A tryptophan sits in a loop of the bacterial RQC P-site tRNA stabilizing factor, offering a broad aromatic ring to pack against. Our starting design, a 120-residue nanobody, gathers its first two binding loops, CDR1 and CDR2, around it.

Target: MRLDKFLQLTGLIKRRTLAKELCDAGRVKVNGKVAKPATEIRVGDLIEGEVGWERWEVRVLQIPKGSVPSNRRSEFVEVIRQERISLWEEI

Starting nanobody: QVQLQESGGGSVQAGGSLRLSCVASGSISAILSRDWYRQAPGKQRELVAGIDVNGYTKYGDFVKGRFTISRDNAKNTVYLQMDSLKPEDTAVYYCAAVLVGRGSHNERYWGHGTQVTVSS

Backbone model:
């Protein structure tokens, strides 16, 4: 499954177009490497993202077949690290 | 590029309420956060409220629960509900958007501002 679709379906980045923009800007890594929107995602992959005022690191547990409700996200990703960041002083 | 248009400013008596709106158009897919700032004559522009793409919100200390930021993603619009207004809230209110930029840098775009005047 494409990285940008995986991000959208799991709700890690709810809009696929934003997921593409963030990947192209180097804000998303797969297994420690900056990833393209089309990067193949597999079970066991480590994904890191910086999205708005949040930074996270997750491990892929399973590939979704369709949109994942937020209350079921933990069936598809394991949160390794998640932190809120204050970006609004970064003008 | 993104274009931002504020509306809903005006004059109100102290204790009153106003609701500001800001519509975004253009490259809206790249927006990371939407913010409200204000500037009174002779003072520095200061942050009022912000909401990020994840739904986290932040308020300037002076707000003290009187203002609420919200959004309608279907209309690409953010709102600032302003209650219990005071004369010291008199300012030009600007909306802003932060977009994904190059590398680790983000870009901020500003609206033209809308005047809020609170009289005693």
């Amino acid at each position: 499954m494409r990285l940008d679709k995986f991000l959208q379906l799991t709700g890690l980045i709810k809009r696929r177009t934003l997921a593409k923009e963030l990947c192209d800007a180097g804000r998303v890594k797969v297994n420690g490497k900056v990833a393209k929107p089309a990067t193949e995602i597999r079970v066991g992959d480590l994904i890191e993202g910086e999205v708005g005022w949040e930074r996270w690191e997750v491990r892929v547990l399973q590939i979704p077949k369709g949109s994942v409700p937020s209350n079921r996200r933990s069936e598809f990703v394991e949160v390794i690290r998640q932190e809120r960041i204050s970006l609004w002083e970064e003008i | 590029q993104v274009q931002l248009q504020e509306s809903g400013g005006g004059s109100v008596q102290a204790g009153g309420s106003l609701r500001l709106s800001c519509v975004a158009s253009g490259s809206i897919s790249a927006i990371l956060s939407r913010d409200w700032y204000r500037q009174a004559p002779g003072k520095q522009r200061e942050l009022v409220a912000g909401i990020d793409v994840n739904g986290y919100t932040k308020y300037g200390d002076f707000v003290k629960g009187r203002f609420t930021i919200s959004r309608d993603n279907a209309k690409n619009t953010v709102y600032l509900q302003m209650d219990s207004l005071k004369p010291e809230d008199t300012a030009v209110y600007y909306c802003a958007a932060v977009l994904v930029g190059r590398g680790s840098h983000n870009e901020r775009y500003w609206g033209h501002g809308t005047q809020v005047t609170v009289s005693s």

That tryptophan is target Trp53. Target residues are always marked as such, and all others belong to the nanobody, numbered sequentially rather than by an antibody scheme. Each mutant is compared with the parent, the best design so far. All structures and binding effects here are computed, and would need experiments to confirm them.

## Mutant 1: CDR2 and CDR3

Combining Asp52→Val, Tyr56→Ile and Arg108→Glu is predicted to be unfavorable for binding. Valine cannot reproduce Asp52's hydrogen bond to the backbone of target Trp53, and isoleucine gives up most of Tyr56's packing and its bond to target Glu54. Position 108 still touches target Ile91, but the pose shifts.

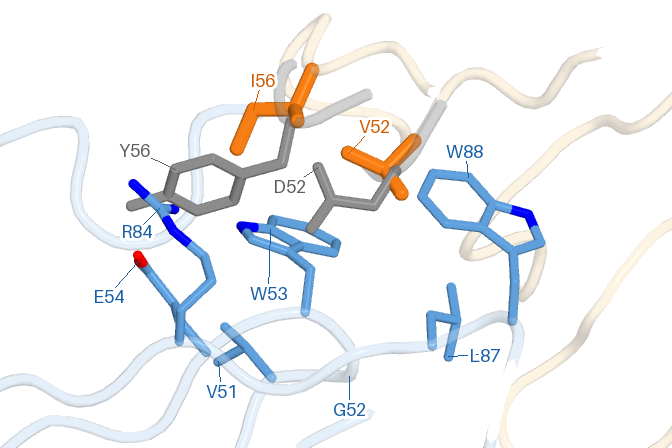
Asp52→Val and Tyr56→Ile near target Trp53 and Glu54, with old side chains gray, new ones orange and target residues blue. In every panel, a dashed line is a polar contact in that particular model; the text follows the consensus of the predictions, so the two can differ.

## Mutant 2: Moving acids around

Calculations indicate that Leu32→Glu, Asp35→Ile and Ser104→Glu together disfavor complex formation. Glu32 gains a salt bridge to target Arg27 and Ile35 meets target Trp53, while Glu104 finds no lasting partner. The added contacts do not explain the decline.

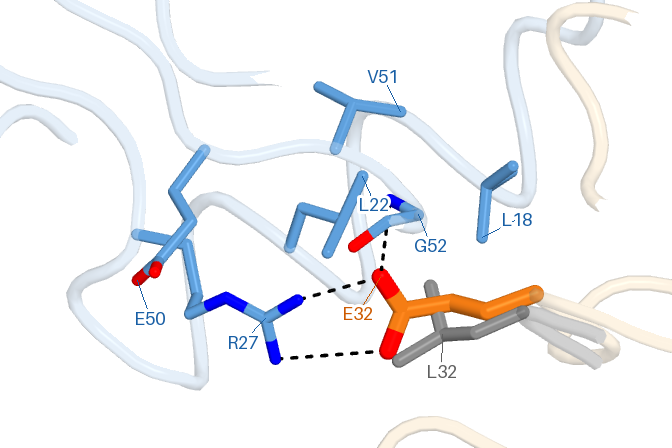
Leu32→Glu near target Arg27 and Gly52.

## Mutant 3: Charges in CDR3

With Ser104→Arg and Asn106→Asp, predicted binding strength persists. Position 104 stays peripheral, and Asp106 turns a hydrogen bond with target Arg27 into a salt bridge, to no evident advantage.

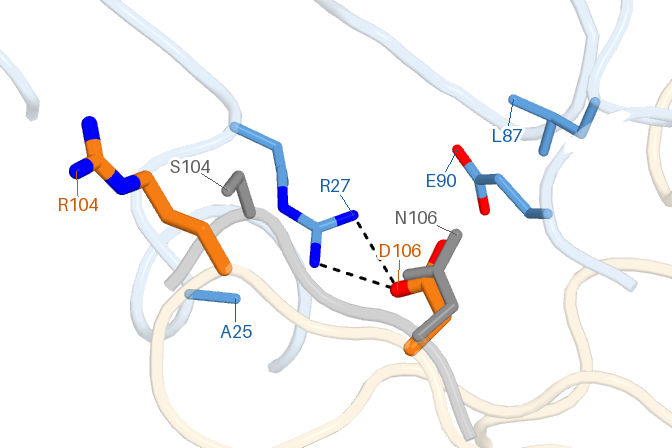
Ser104→Arg and Asn106→Asp near target Arg27.

## Mutant 4: Two larger side chains

Ser29→Arg with Asn54→Trp seems to hurt modelled binding badly. In the parent, Ser29 grazes a target helix and Asn54 hydrogen-bonds to the backbone of target Val51. Tryptophan may not fit there, though the mutant has no reliable pose to inspect.

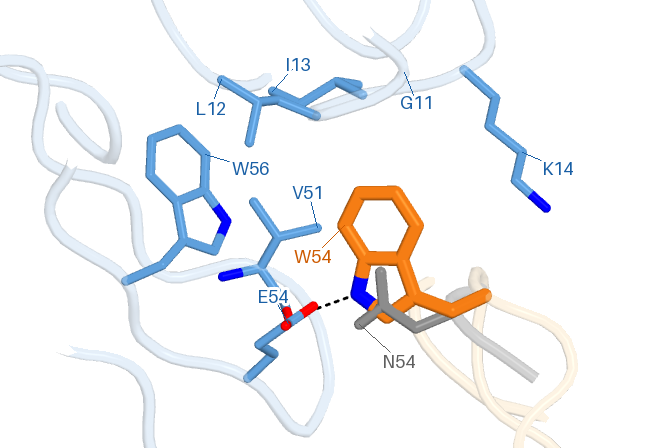
Asn54→Trp near target Leu12 and Val51.

## Mutant 5: Glycine, leucine and threonine

The Asn54→Gly, Tyr56→Leu and Val100→Thr mutant is expected to bind far less tightly than the parent. It cannot be placed with confidence either. Removing the side chains that bond to target Val51 and Glu54 is a plausible cause, as is adding polarity beside target Leu22.

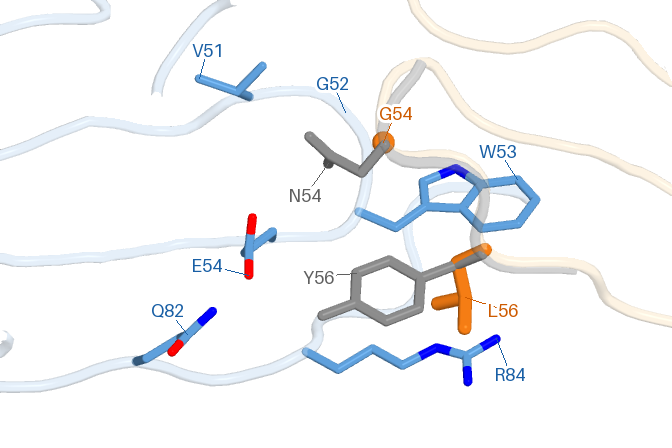
Asn54→Gly and Tyr56→Leu laid onto the parent's pose, near target Val51 and Glu54.

## Mutant 6: Facing the helix

Ser29→His with Ala30→Lys is predicted to be favorable for binding. His29 rests against target Glu21, which serine only brushed, and Lys30 keeps alanine's contact with it. Longer side chains and a positive charge may suit this acidic spot on the helix. This mutant becomes the parent.

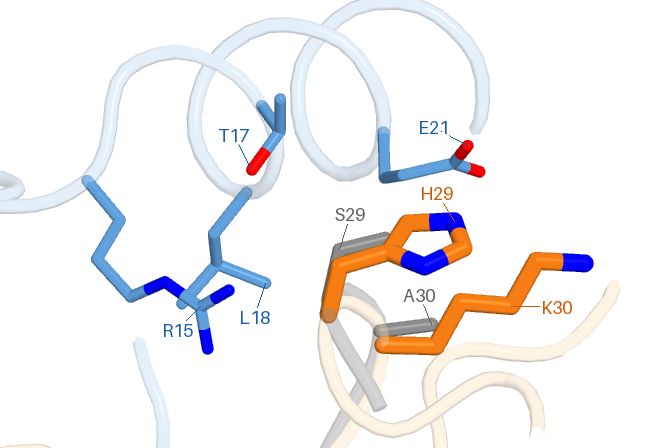
Ser29→His and Ala30→Lys near target Thr17 and Glu21.

## Mutant 7: An amide and a lysine

Asp35→Asn with His105→Lys is calculated to be neutral toward complex formation. Position 35 still skims target Trp53. Position 105 bonds to target Arg27 through its own backbone, which lysine supplies equally well.

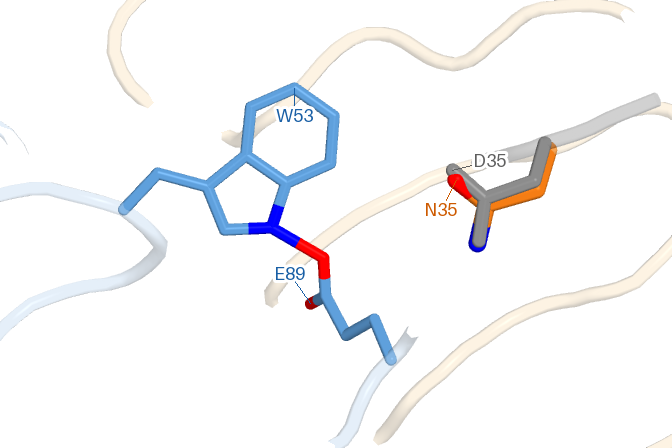
Asp35→Asn near target Trp53 and Glu89.

## Mutant 8: Relocating an aspartate

With Asp52→Gly and Asn54→Asp, predicted binding strength shrinks. Asp54 picks up a salt bridge to target Arg84 and a hydrogen bond to target Trp53, but both original bonds to the target loop's backbone disappear. The new contacts appear to be a poor exchange.

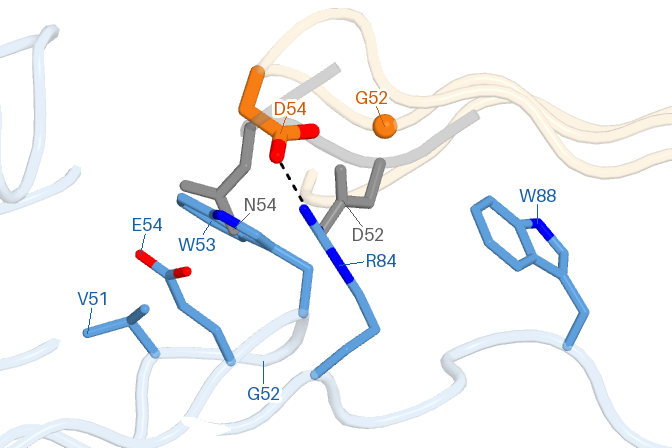
Asp52→Gly and Asn54→Asp near target Trp53 and Arg84.

## Mutant 9: Beside the tryptophan

Ser33→Tyr with Gly50→Ala seems to hurt computed binding severely. Both new side chains touch target Trp53, yet Asp52, Asn54 and Tyr56 lose their hydrogen bonds to the target. The extra bulk probably pushes CDR2 out of register.

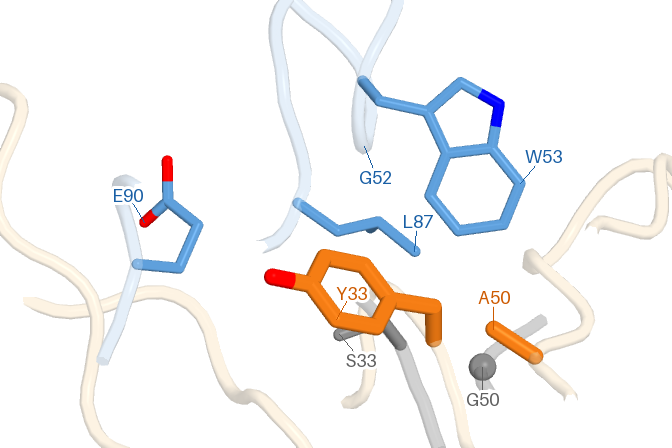
Ser33→Tyr and Gly50→Ala near target Trp53 and Leu87.

## Mutant 10: A broader ring

The Tyr56→Trp and His105→Lys mutant is expected to bind about as well as the parent. Trp56 preserves the packing against target Trp53 and Arg84, though not the hydrogen bond to target Glu54. Lys105 keeps the backbone contact.

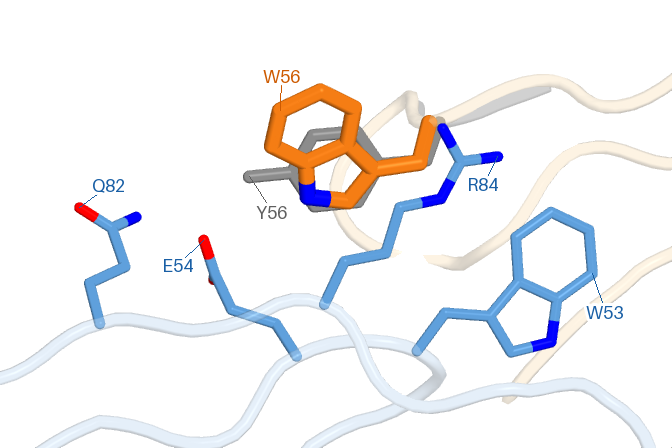
Tyr56→Trp near target Trp53 and Arg84.

## Mutant 11: Phenylalanine in CDR2

Asp35→Asn with Asn54→Phe is predicted to be strongly unfavorable. Phe54 lies against target Leu12, Val51 and Glu54, but its ring cannot make asparagine's hydrogen bond. Since Asn35 is tolerated in mutant 7, position 54 is the likelier cause.

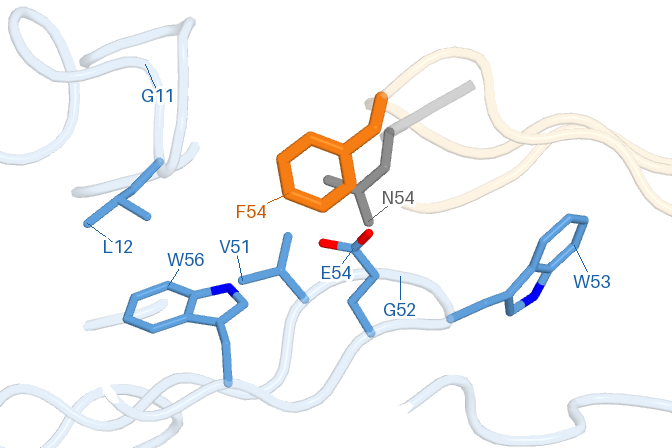
Asn54→Phe near target Leu12, Val51 and Glu54.

## Mutant 12: Tryptophan with threonine

Calculations put Tyr56→Trp with Val98→Thr at neutral for complex formation. Here Trp56 retains tyrosine's hydrogen bond to target Glu54, while position 98 has no steady partner before or after.

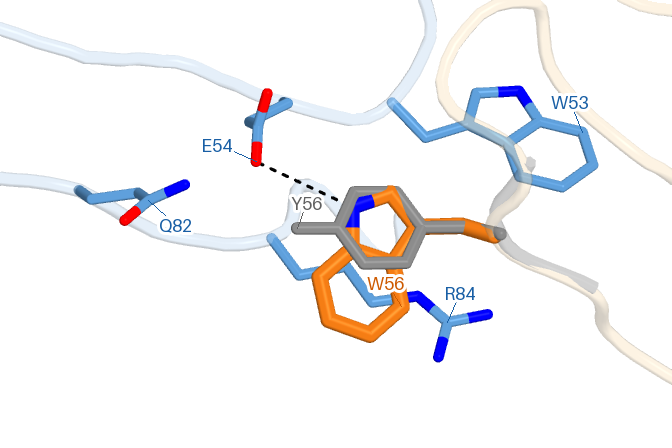
Tyr56→Trp near target Glu54 and Arg84.

## Mutant 13: Tryptophan with asparagine

For Asp35→Asn with Tyr56→Trp, modelled binding strength holds steady. Asn35 remains marginal, and the new ring again covers target Trp53 and Arg84. Either aromatic side chain seems to serve.

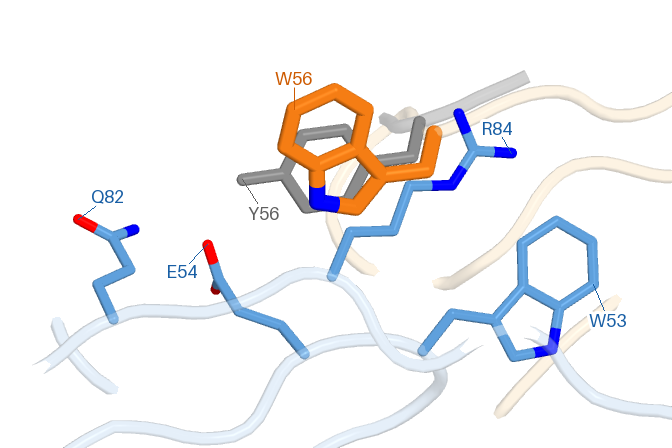
Tyr56→Trp beside target Trp53, Glu54 and Arg84.

## Mutant 14: Smaller residues in CDR1

His29→Ser with Ser33→Ala seems to hurt predicted binding greatly. Position 29 loses its packing against target Glu21, while Ala33 still touches target Trp53 but lacks a hydroxyl. Either could matter, and these modest changes do not fully explain so large a drop.

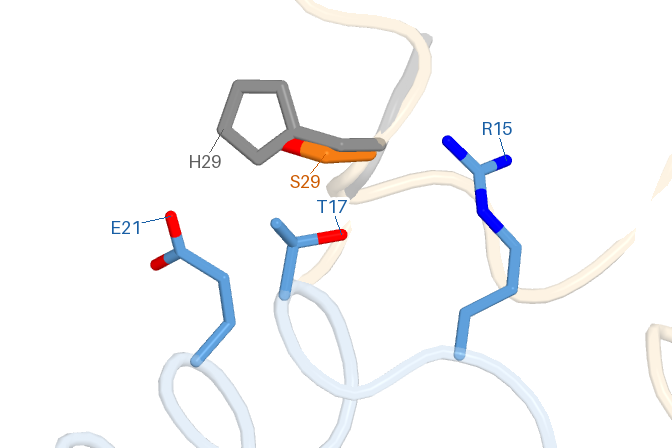
His29→Ser near target Thr17 and Glu21.

## Mutant 15: Leucine and aspartate in CDR3

The Val100→Leu and Asn106→Asp mutant is expected to bind less tightly than the parent. Leu100 spreads beyond target Leu22 along the helix and Asp106 pairs with target Arg27, but Lys30, Leu32 and His105 lose contacts. Asp106 is tolerated in mutant 3, so the larger leucine may be displacing them.

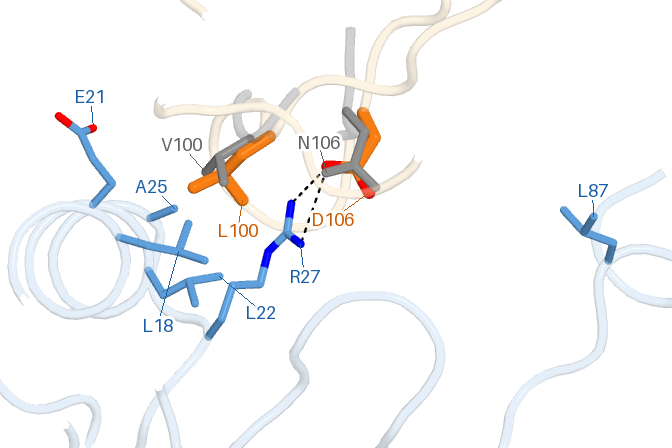
Val100→Leu and Asn106→Asp near target Leu22 and Arg27.

## Mutant 16: Asparagine with threonine

Asp35→Asn with Val98→Thr is predicted to be favorable for binding. Both positions, previously almost idle, now hydrogen-bond to target Glu90 near the C-terminus. Ser33, Tyr37 and Arg108 also gain bonds to that end of the target.

Neither substitution helps in its earlier pairings, which suggests cooperation: one removes a negative charge that could repel glutamate, and the other adds a hydroxyl without adding bulk. Both pass into the new parent.

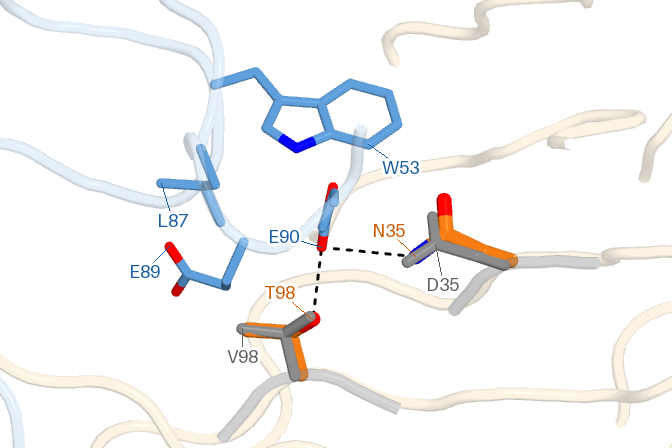
Asp35→Asn and Val98→Thr near target Glu89 and Glu90.

## Mutant 17: Three polar replacements

Calculations indicate that Leu32→Lys, Ile51→Thr and Val53→Asn together strongly disfavor complex formation. No dependable pose emerges. In the parent, Leu32 and Val53 lean on target Gly52 and Leu18 respectively, so lost hydrophobic packing is one possible reason.

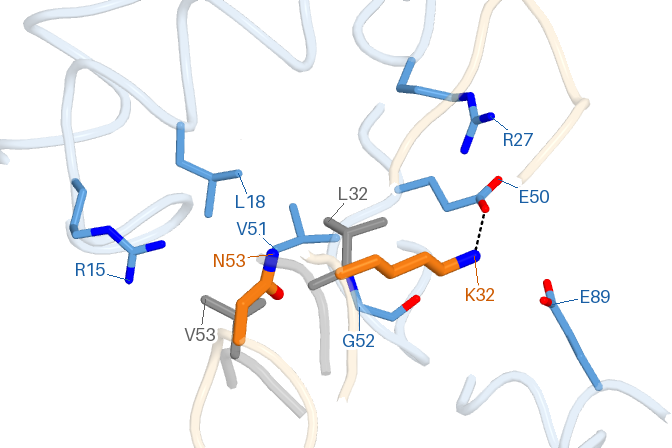
Leu32→Lys and Val53→Asn near target Leu18 and Gly52.

## Mutant 18: One substitution per loop

With Ile28→Thr, Tyr56→Trp and His105→Lys, predicted binding strength grows. Locally little changes: Thr28 only brushes target Arg15, Trp56 keeps tyrosine's main contacts, and Lys105 keeps its backbone bond. Elsewhere, His29 gains a hydrogen bond to target Glu21 and the Asn106 backbone gains one to target Glu89, while Asn35 loses its bond to target Glu90.

Trp56 and Lys105 are neutral together in mutant 10, so the gain could reflect Thr28 or the changed parent. All three are carried forward.

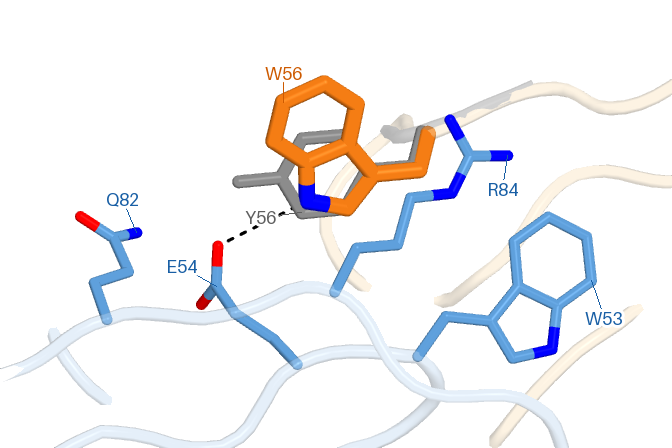
Tyr56→Trp near target Trp53, Glu54 and Arg84.

## Mutant 19: Aliphatic residues in CDR2

Asn54→Leu with Thr57→Ile seems to hurt modelled binding sharply. Leu54 touches target Val51 without hydrogen-bonding to it, and position 57 loses its backbone bond to target Arg84. Lys58's salt bridge to target Glu90 also breaks. Matching asparagine's size is apparently not enough.

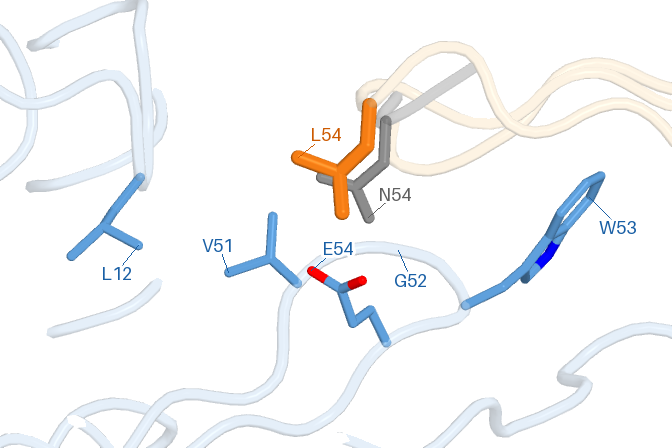
Asn54→Leu near target Val51 and Glu54.

## What this target wants

The best design is mutant 18, predicted to bind far better than the start, with a confidently modelled interface. It carries Ile28→Thr, Ser29→His, Ala30→Lys, Asp35→Asn, Tyr56→Trp, Val98→Thr and His105→Lys.

Final nanobody: QVQLQESGGGSVQAGGSLRLSCVASGSTHKILSRNWYRQAPGKQRELVAGIDVNGWTKYGDFVKGRFTISRDNAKNTVYLQMDSLKPEDTAVYYCAATLVGRGSKNERYWGHGTQVTVSS

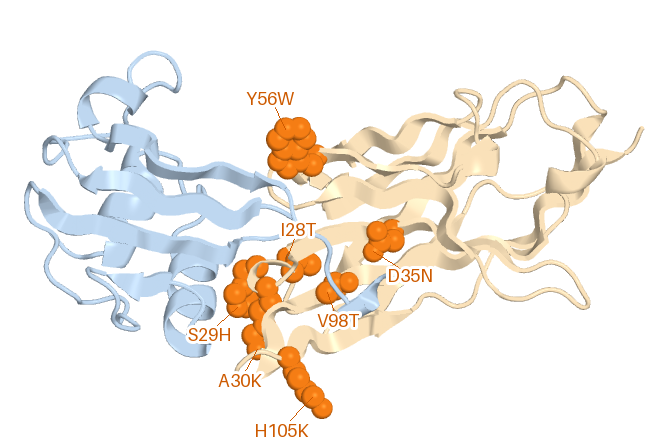
The final complex, with the target pale blue, the nanobody pale orange and side chains that differ from the start as orange spheres.

The predictions favor a precise polar grip on the backbone of target Val51 and Trp53, supplied by Asn54 and Asp52. Around it they favor a small serine at 33, tyrosine or tryptophan at 56, and modest hydrophobic side chains at 32, 53 and 100. The target's acidic patches call for hydrogen-bond donors and positive charge: His29 and Lys30 at target Glu21, and Ser33, Lys58 and Thr98 at target Glu90, with an uncharged Asn35 nearby.

They argue against replacing Asp52 or Asn54, crowding target Trp53 from positions 33 and 50, or enlarging Val100, although each such substitution is tested only alongside others. On this target, extra packing or a new salt bridge does not appear to repay the loss of a backbone hydrogen bond.